Designing a minibinder against a Kordiimonas gamma-glutamylcyclotransferase family protein

Target sequence: MPSYIWIQAIMVERKIQVFFYGALMSSDVMQSLGIKRRAFAPAQISGYELIIGSSATLVDSGDGIVYGILANLTHTELKQVYESHTSSVGLAGYVPEPVLVQTRGGKVVASLTYIMPEVENAAPRPGYVEKILEAAKSYGFPAWYRTHIQRFLPQSEERVA

Starting binder sequence: MSEEEIEEILKKNKRIKIDDDDEDLEEAFDKVAKKNGFILEFLGEKNGYEYFDVVDKGDEDEQ

Predicted structure:
């Protein structure tokens, strides 16, 4: 019994490069899931478009670009994010896909990203899109991309000029 | 380590290393980097250290 515990104590847990493009770009959201704040870098992928229904996901797009962050997480941390509990950001049902991520420094990094294959046609929780937009501003994503995110905010259609 | 010491390191080095278990120091470097127009890009982990390139943020609004 004691020997197997000692063996586990010497295991080195590898870190995986993961591309986040939704509410997980917020450090507050990461911390709420038990992931300590770290240096995550702005990055992008090509061939996709961001859409936001009940949660954020990606769809194929011929000339689309998605901005996000590149994070280095352990397998244990990924389980904390996607498997452990009901999340305030609606993470149930996300599945991993491989992507090539471009960094601002000119690197191309083989990474995972997580996709919701079937996004409910429903509004996200209040504040959800705003968290994505705030992160996009903090990481310096382009103005056109921030405008794209803003289109998913609940419209004030009832407001008359 | 003070923010002034971190700033000096970031301005003088294009690559840095941080102990892989020192999350508070990594967060401090990231905060100072953002204030000074730098991005820390993770390169990998070797011999108990995490390595980062120090990259200029550049202009953010026209990309």
């Amino acid at each position: 019994m004691p020997s197997y515990i000692w063996i586990q104590a010497i295991m080195v847990e590898r870190k995986i490069q993961v591309f986040f493009y939704g509410a997980l770009m917020s450090s507050d959201v990461m911390q709420s899931l038990g992931i300590k704040r770290r240096a995550f870098a702005p990055a992008q992928i090509s061939g996709y478009e961001l859409i936001i229904g009940s949660s954020a996901t990606l769809v194929d797009s011929g000339d689309g670009i998605v901005y996000g962050i590149l994070a280095n997480l352990t397998h244990t941390e990924l389980k904390q994010v996607y498997e452990s509990h009901t999340s305030s950001v609606g993470l149930a049902g996300y599945v991993p896909e491989p992507v090539l991520v471009q960094t601002r420094g000119g690197k191309v990094v083989a990474s995972l990203t997580y996709i919701m294959p079937e996004v409910e046609n429903a509004a996200p929780r209040p504040g959800y899109v705003e968290k994505i937009l705030e992160a996009a501003k903090s990481y310096g994503f382009p103005a056109w991309y921030r405008t794209h995110i803003q289109r998913f905010l609940p419209q004030s259609e009832e407001r008359v000029a | 380590m003070s923010e002034e010491e971190i700033e000096e390191i970031l301005k003088k080095n294009k690559r840095i290393k941080i102990d892989d278990d020192d999350e508070d120091l990594e967060e401090a470097f990231d905060k100072v980097a953002k204030k000074n127009g730098f991005i820390l890009e993770f390169l990998g982990e070797k011999n108990g250290y995490e390595y980062f390139d120090v990259v200029d943020k550049g202009d953010e609004d026209e990309q």

Every structure and outcome here is computed, not measured.

How would glutamine in place of the binder's Phe42, a strand residue resting against target Gln17 and Asn72, change the interaction?

Result: It is predicted to weaken it, so the starting binder remains the working design. Glutamine keeps the contact with Asn72 but loses Gln17. The broad aromatic ring probably covers this patch better than a flexible polar side chain.

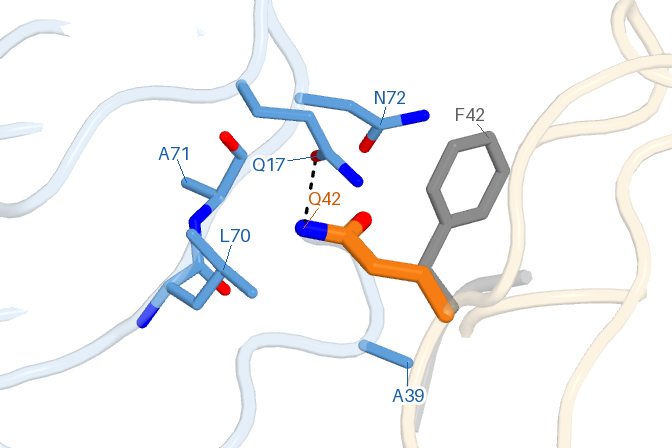
Glutamine in place of Phe42 near target Gln17 and Asn72, with the old side chain gray, the new one orange and target residues blue. The close-ups each come from a single predicted structure, whose polar contacts are dashed; only those that persist from model to model count as bonds in the text.

Is a variant with serine in place of Glu27, isoleucine in place of Glu41 and phenylalanine in place of Val55 predicted to bind better or worse? Glu27 pairs with target Arg37, and Val55 touches target Gly105. Glu41 pairs with target Lys107 and hydrogen-bonds to Thr103 and the backbone of Arg104 and Gly105.

Result: Much worse, by prediction, and no reliable complex emerges. Isoleucine cannot make Glu41's polar bonds, a plausible cause, though the other replacements may contribute.

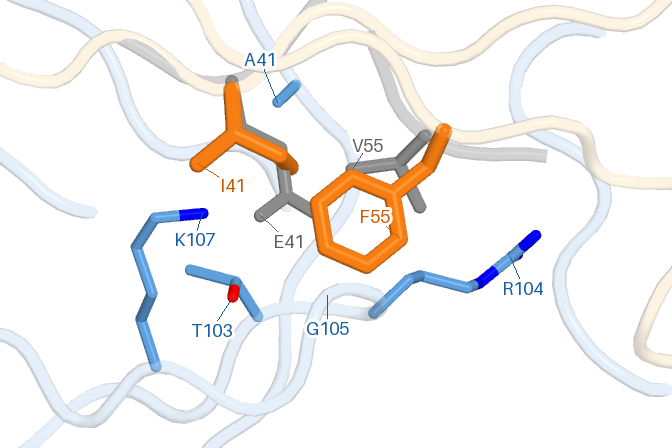
Isoleucine at 41 and phenylalanine at 55, overlaid on the earlier pose near target Thr103, Gly105 and Lys107.

Would it help to switch to arginine in place of Glu26, glycine in place of Glu50 and serine in place of Asp61? Glu26 lies against target Arg38 and bonds to the Ala39 backbone, Glu50 engages target Lys15 and Asn72, and Asp61 grazes target Pro142.

Result: No, a large predicted setback, with the binder's placement uncertain. Putting a positive charge beside Arg38 and removing Lys15's acidic partner could both hurt.

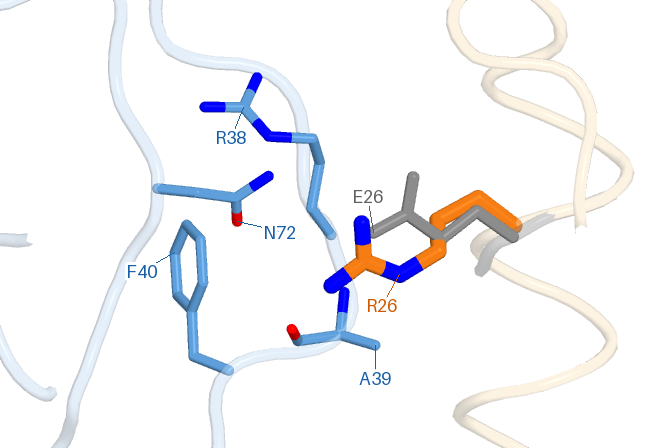
Arginine in place of Glu26, overlaid on the earlier pose near target Arg38 and Ala39.

What happens to the bound state with glycine in place of Asp30, tyrosine in place of Leu43 and phenylalanine in place of Glu50? Asp30 touches target Ala39, Leu43 leans on target Lys107, and Glu50 bonds to target Lys15 and Asn72.

Result: It is strongly destabilised in the model, which finds no dependable pose. The salt bridge to Lys15 is again impossible, and glycine may loosen the binder's second helix, but these effects cannot be separated.

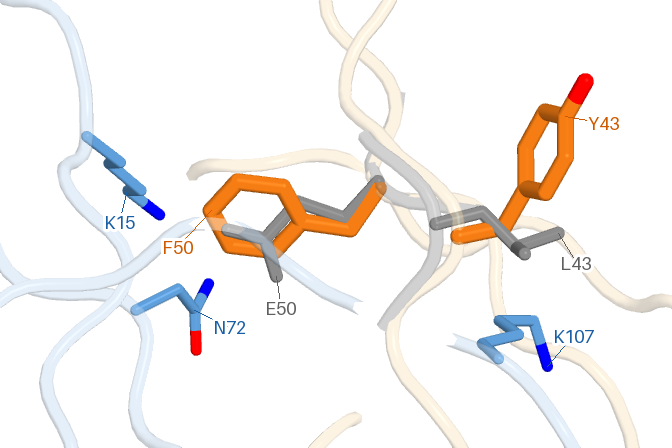
Phenylalanine at 50 and tyrosine at 43, overlaid on the earlier pose near target Lys15, Asn72 and Lys107.

Does tryptophan in place of Lys57, a binder loop residue that only brushes target Arg104 and Ser138, damage the interface?

Result: No, predicted binding benefits, and this becomes the working design. Trp57 settles against target Tyr139 and makes a backbone hydrogen bond to Arg104, although binder Glu23 loses its salt bridge to target Arg38. The large ring probably supplies packing that lysine lacked, while removing a positive charge near Arg104.

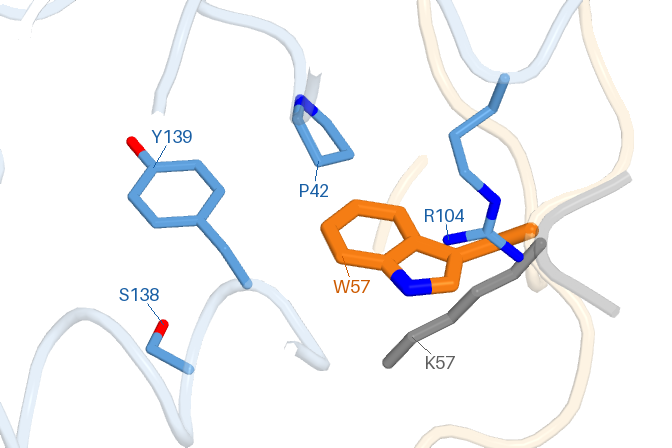
Tryptophan in place of Lys57, with target Arg104, Ser138 and Tyr139.

How would tyrosine in place of Asp30 change the interaction? In the working design, this helix residue pairs with target Arg37 and touches Ala39.

Result: It likely wouldn't change predicted binding, and it is not kept. Tyrosine lies along target Arg37, Arg38 and Ala39 and hydrogen-bonds to Tyr139, while binder Lys34 gains a bond to target Ser138. These gains may only offset the lost salt bridge.

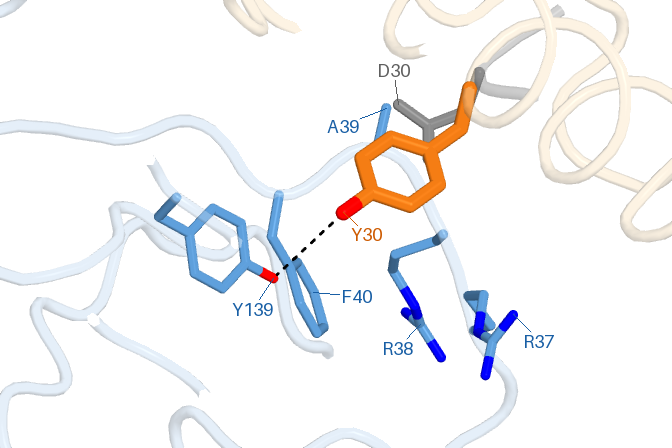
Tyrosine in place of Asp30, with target Arg37, Arg38, Ala39 and Tyr139.

Suppose you could order a variant with tryptophan in place of both Glu26 and Glu45, and isoleucine in place of Gln63. Glu26 contacts target Arg38 and the Ala39 backbone, Glu45 touches target Lys15, and Gln63 touches target Gly140. Is it expected to bind better or worse?

Result: Much worse; predicted binding drops sharply. Trp26 meets Arg38 and Ala39 without the hydrogen bond, Trp45 only skims target Val12 and Lys15, and Ile63 touches target Ser138 and Gly140. The binder shifts, and although its Glu50 regains a bond to target Asn72, its Asp30 and Leu40 leave Ala39. Added bulk may be displacing it.

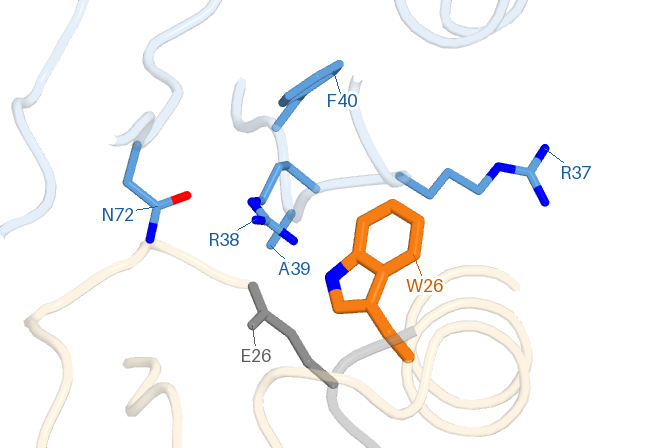
Tryptophan in place of Glu26, with target Arg38 and Ala39.

Would asparagine in place of Asp30, which pairs with target Arg37 and touches Ala39, improve on the working design?

Result: No, the prediction is a lateral change. Asparagine keeps Ala39 but loses the salt bridge, and binder Glu23 sits near the like-charged target Glu77. Since tyrosine is also tolerated, the charge at 30 appears dispensable.

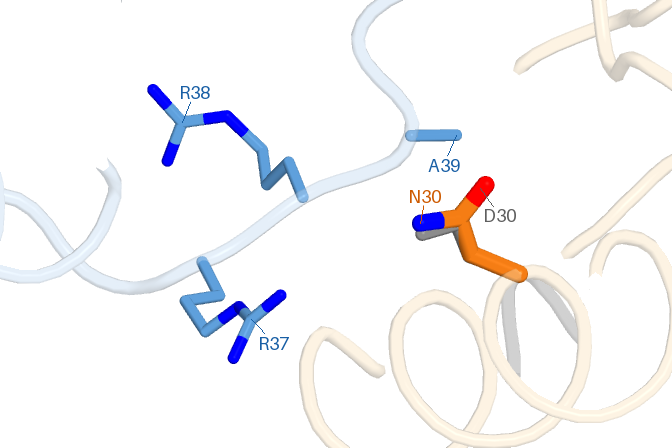
Asparagine in place of Asp30, with target Arg37 and Ala39.

How would you characterise the effect of arginine in place of Glu41, the strand residue that bonds to target Thr103, Lys107 and the backbone of Arg104 and Gly105?

Result: The modelled bound state is severely destabilised, with no convincing pose left. Here a single replacement is responsible. Glutamate's carboxylate accepts hydrogen bonds and complements Lys107, whereas arginine is longer, donates hydrogen bonds and would repel that lysine. The site probably needs an acceptor, which would also fit the earlier variant containing isoleucine.

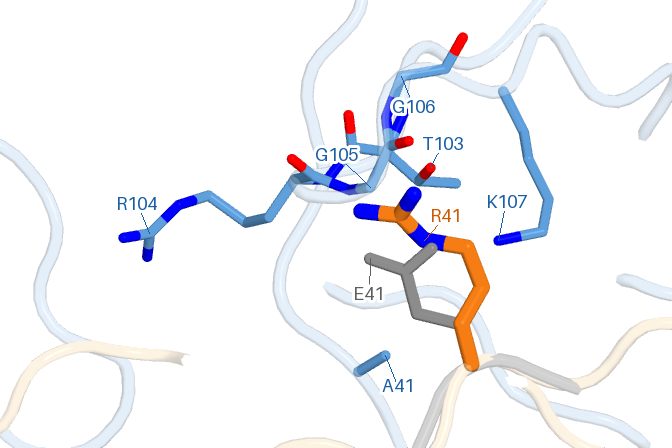
Arginine in place of Glu41, overlaid on the earlier pose near target Thr103, Arg104, Gly105 and Lys107.

Does threonine in place of Gln63, the binder's last residue and a neighbour of target Gly140, harm the interface?

Result: No, predicted binding holds about level. Threonine finds no lasting partner, suggesting that the contact made by this tip contributes little.

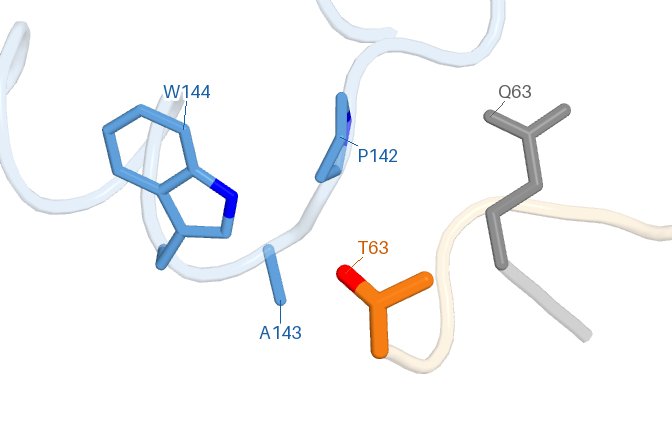
Threonine in place of Gln63, with the old binder overlaid on the new pose near target Pro142, Ala143 and Trp144.

How would glutamate in place of Asp53, a strand residue that rests against target Lys107 and pairs with its charge, alter the interaction?

Result: Little change is predicted. The longer acid keeps the salt bridge but loses the close packing, and binder Glu50 bonds to target Asn72. A flexible lysine can probably accommodate either acid.

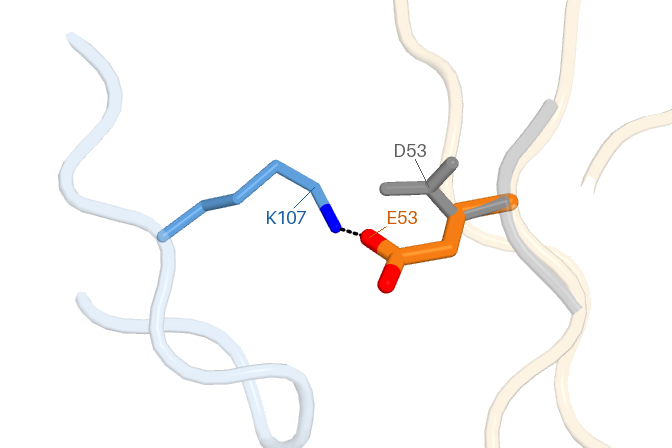
Glutamate in place of Asp53, with target Lys107.

Is a variant with alanine in place of Glu23, the helix residue paired with target Lys36, predicted to bind better or worse?

Result: Neither; it is computed to be about the same, so the working design stands. Alanine scarcely reaches target Lys36 and Arg37, and binder Glu50 again bonds to target Asn72. The salt bridge at 23 seems to be worth little.

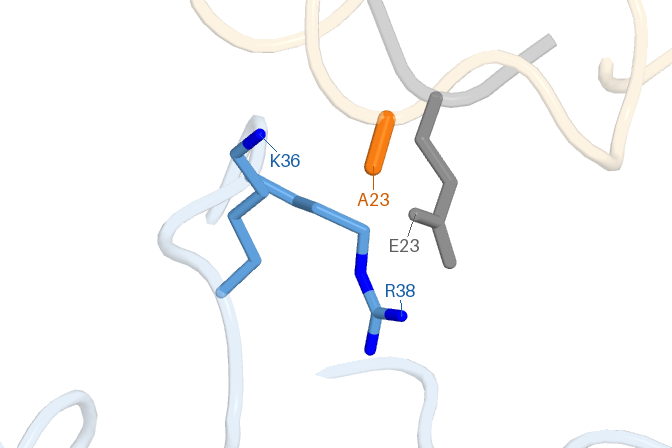
Alanine in place of Glu23, with target Lys36 and Arg38.

Would arginine in place of Glu27, histidine in place of Glu45 and serine in place of Asp53 be an improvement? These binder acids contact target Arg37, Lys15 and Lys107 respectively, Asp53 through a salt bridge.

Result: No, a major predicted setback, with no trustworthy placement. Stripping acids from beside basic target residues, and setting arginine against Arg37, probably spoils the charge match. No one replacement can be singled out.

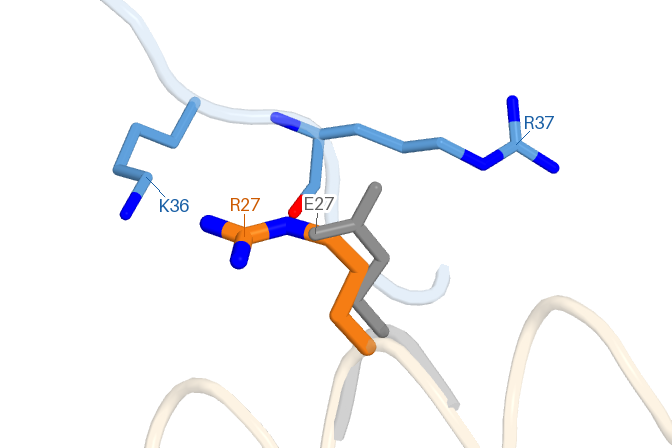
Arginine in place of Glu27, overlaid on the earlier pose near target Lys36 and Arg37.

How does the bound state respond to arginine in place of Lys34, leucine in place of Ile39 and histidine in place of Val55? Lys34 sits near the like-charged target Arg37, Ile39 nestles against target Ala41, Pro42 and Arg104, and Val55 touches target Arg104 and Gly105.

Result: It is greatly destabilised in the prediction, and no clear pose is found. Isoleucine and valine branch close to the backbone and suit strands, so their shapes may matter here, but the cause is unresolved.

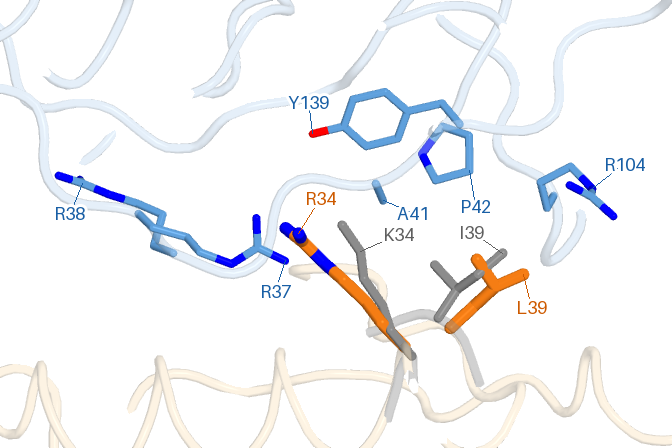
Arginine at 34 and leucine at 39, overlaid on the earlier pose near target Arg37, Ala41, Pro42 and Arg104.

Does aspartate in place of Glu60, a loop residue with no consistent target contact in the working design, damage the interface?

Result: No, predicted binding is essentially unchanged, and the replacement is not kept. Aspartate only grazes target Gly140, apparently too little to matter.

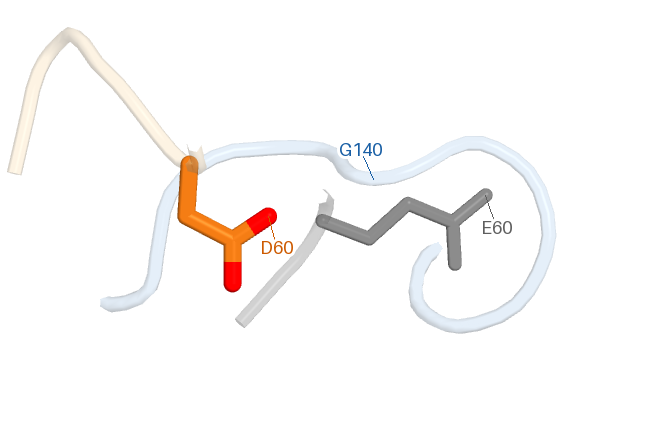
Aspartate in place of Glu60, with the old binder overlaid on the new pose near target Gly140.

How would tyrosine in place of Glu23, the salt-bridge partner of target Lys36, change the interaction?

Result: It is predicted to strengthen it, and Tyr23 joins Trp57 in the working design. Tyrosine lies against target Lys36 and Arg38 and hydrogen-bonds to Lys15 and Arg38. Elsewhere, binder Asp61 meets target Pro142, while binder Phe52 leaves target Ala39. Because alanine made no difference, the gain probably comes from the ring and hydroxyl rather than from removing the acid. Aromatic faces fit well along lysine and arginine side chains.

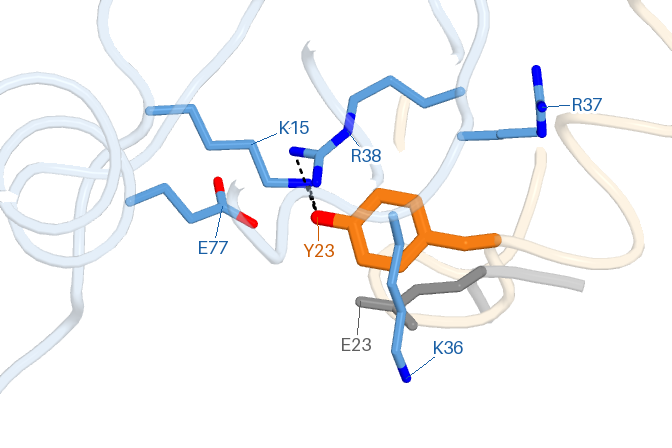
Tyrosine in place of Glu23, with target Lys15, Lys36 and Arg38.

Is a variant with threonine in place of Glu26 and aspartate in place of both Glu50 and Glu60 expected to bind better or worse? Glu26 touches target Arg38 and Ala39 and bonds to the latter's backbone, Glu50 pairs with target Lys15, and Glu60 has no stable partner.

Result: Better; predicted binding improves, and all three replacements enter the working design. Thr26 keeps both neighbours without the hydrogen bond, Asp50 keeps its salt bridge, and Asp60 forms one with target Arg104. Binder Tyr23 now leans on Lys15 but loses its hydrogen bond to Arg38. The new charge pair may help, yet Asp60 alone made no difference earlier, so credit belongs to the set.

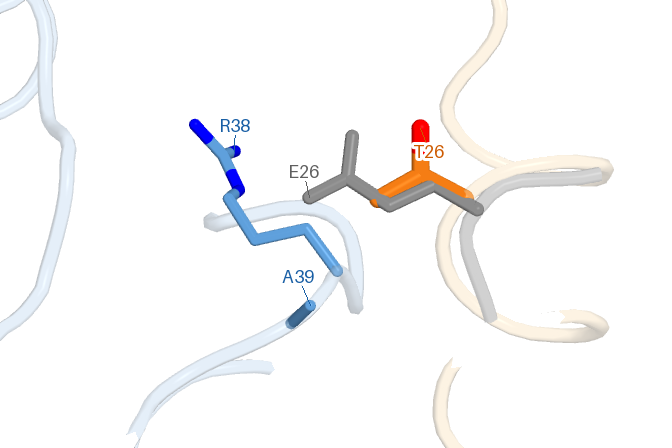
Threonine in place of Glu26, with target Arg38 and Ala39.

Would alanine in place of Asp20, a loop residue with a backbone hydrogen bond to target Lys15, improve the binder?

Result: No, it is a lateral move in the prediction, and Asp20 stays. The bond survives with alanine, presumably because it does not need the acidic side chain.

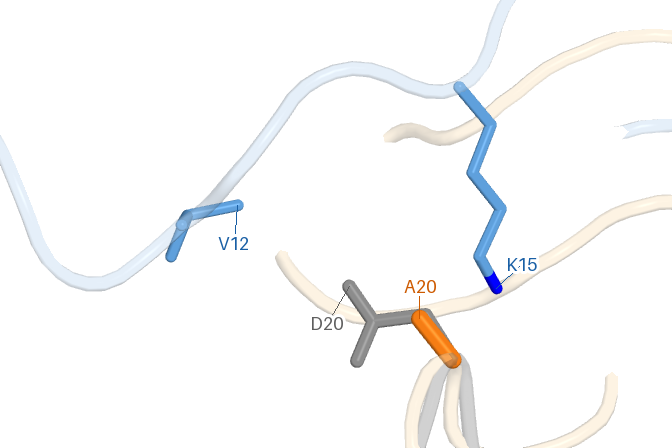
Alanine in place of Asp20, with target Val12 and Lys15.

The best design overall carries Tyr23, Thr26, Asp50, Trp57 and Asp60. It is predicted to bind far better than the starting binder, with a confidently modelled interface.

Final binder sequence: MSEEEIEEILKKNKRIKIDDDDYDLTEAFDKVAKKNGFILEFLGEKNGYDYFDVVDWGDDDEQ

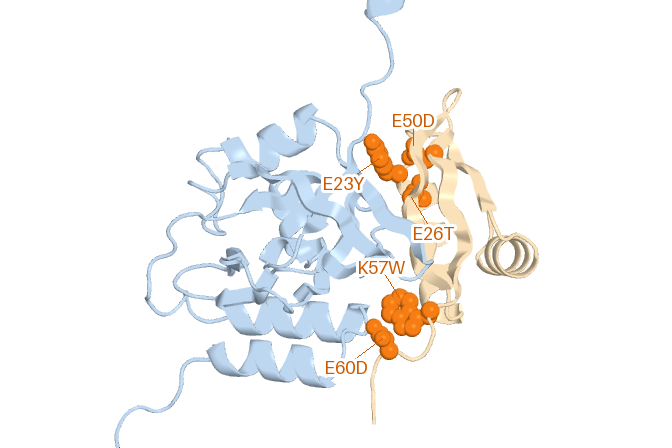
The final complex, with the target pale blue, the binder pale orange and side chains that differ from the start as orange spheres.

The predictions favor a binder that meets this basic target surface with well-placed acids and aromatic rings. The clearest requirement is binder Glu41, bonded to target Thr103, Arg104, Gly105 and Lys107. Rings are favored at binder 42 against target Gln17 and Asn72, at 57 against target Tyr139, and at 23 among target Lys15, Lys36 and Arg38.

With less certain individual roles, binder acids at 27, 50, 53 and 60 pair with target Arg37, Lys15, Lys107 and Arg104 respectively. Compact side chains complete the fit: binder Thr26 by target Arg38 and Ala39, Ile39 by target Ala41 and Pro42, and Val55 by target Gly105. Binder positions 20, 30 and 63 tolerate the single replacements tried.

The predictions argue most directly against arginine at 41 and glutamine at 42. From the combined variants, they also suggest avoiding arginine at 26 or 27, bulky rings at 26 or 55, and the removal of acids facing the target's Lys15 and Lys107.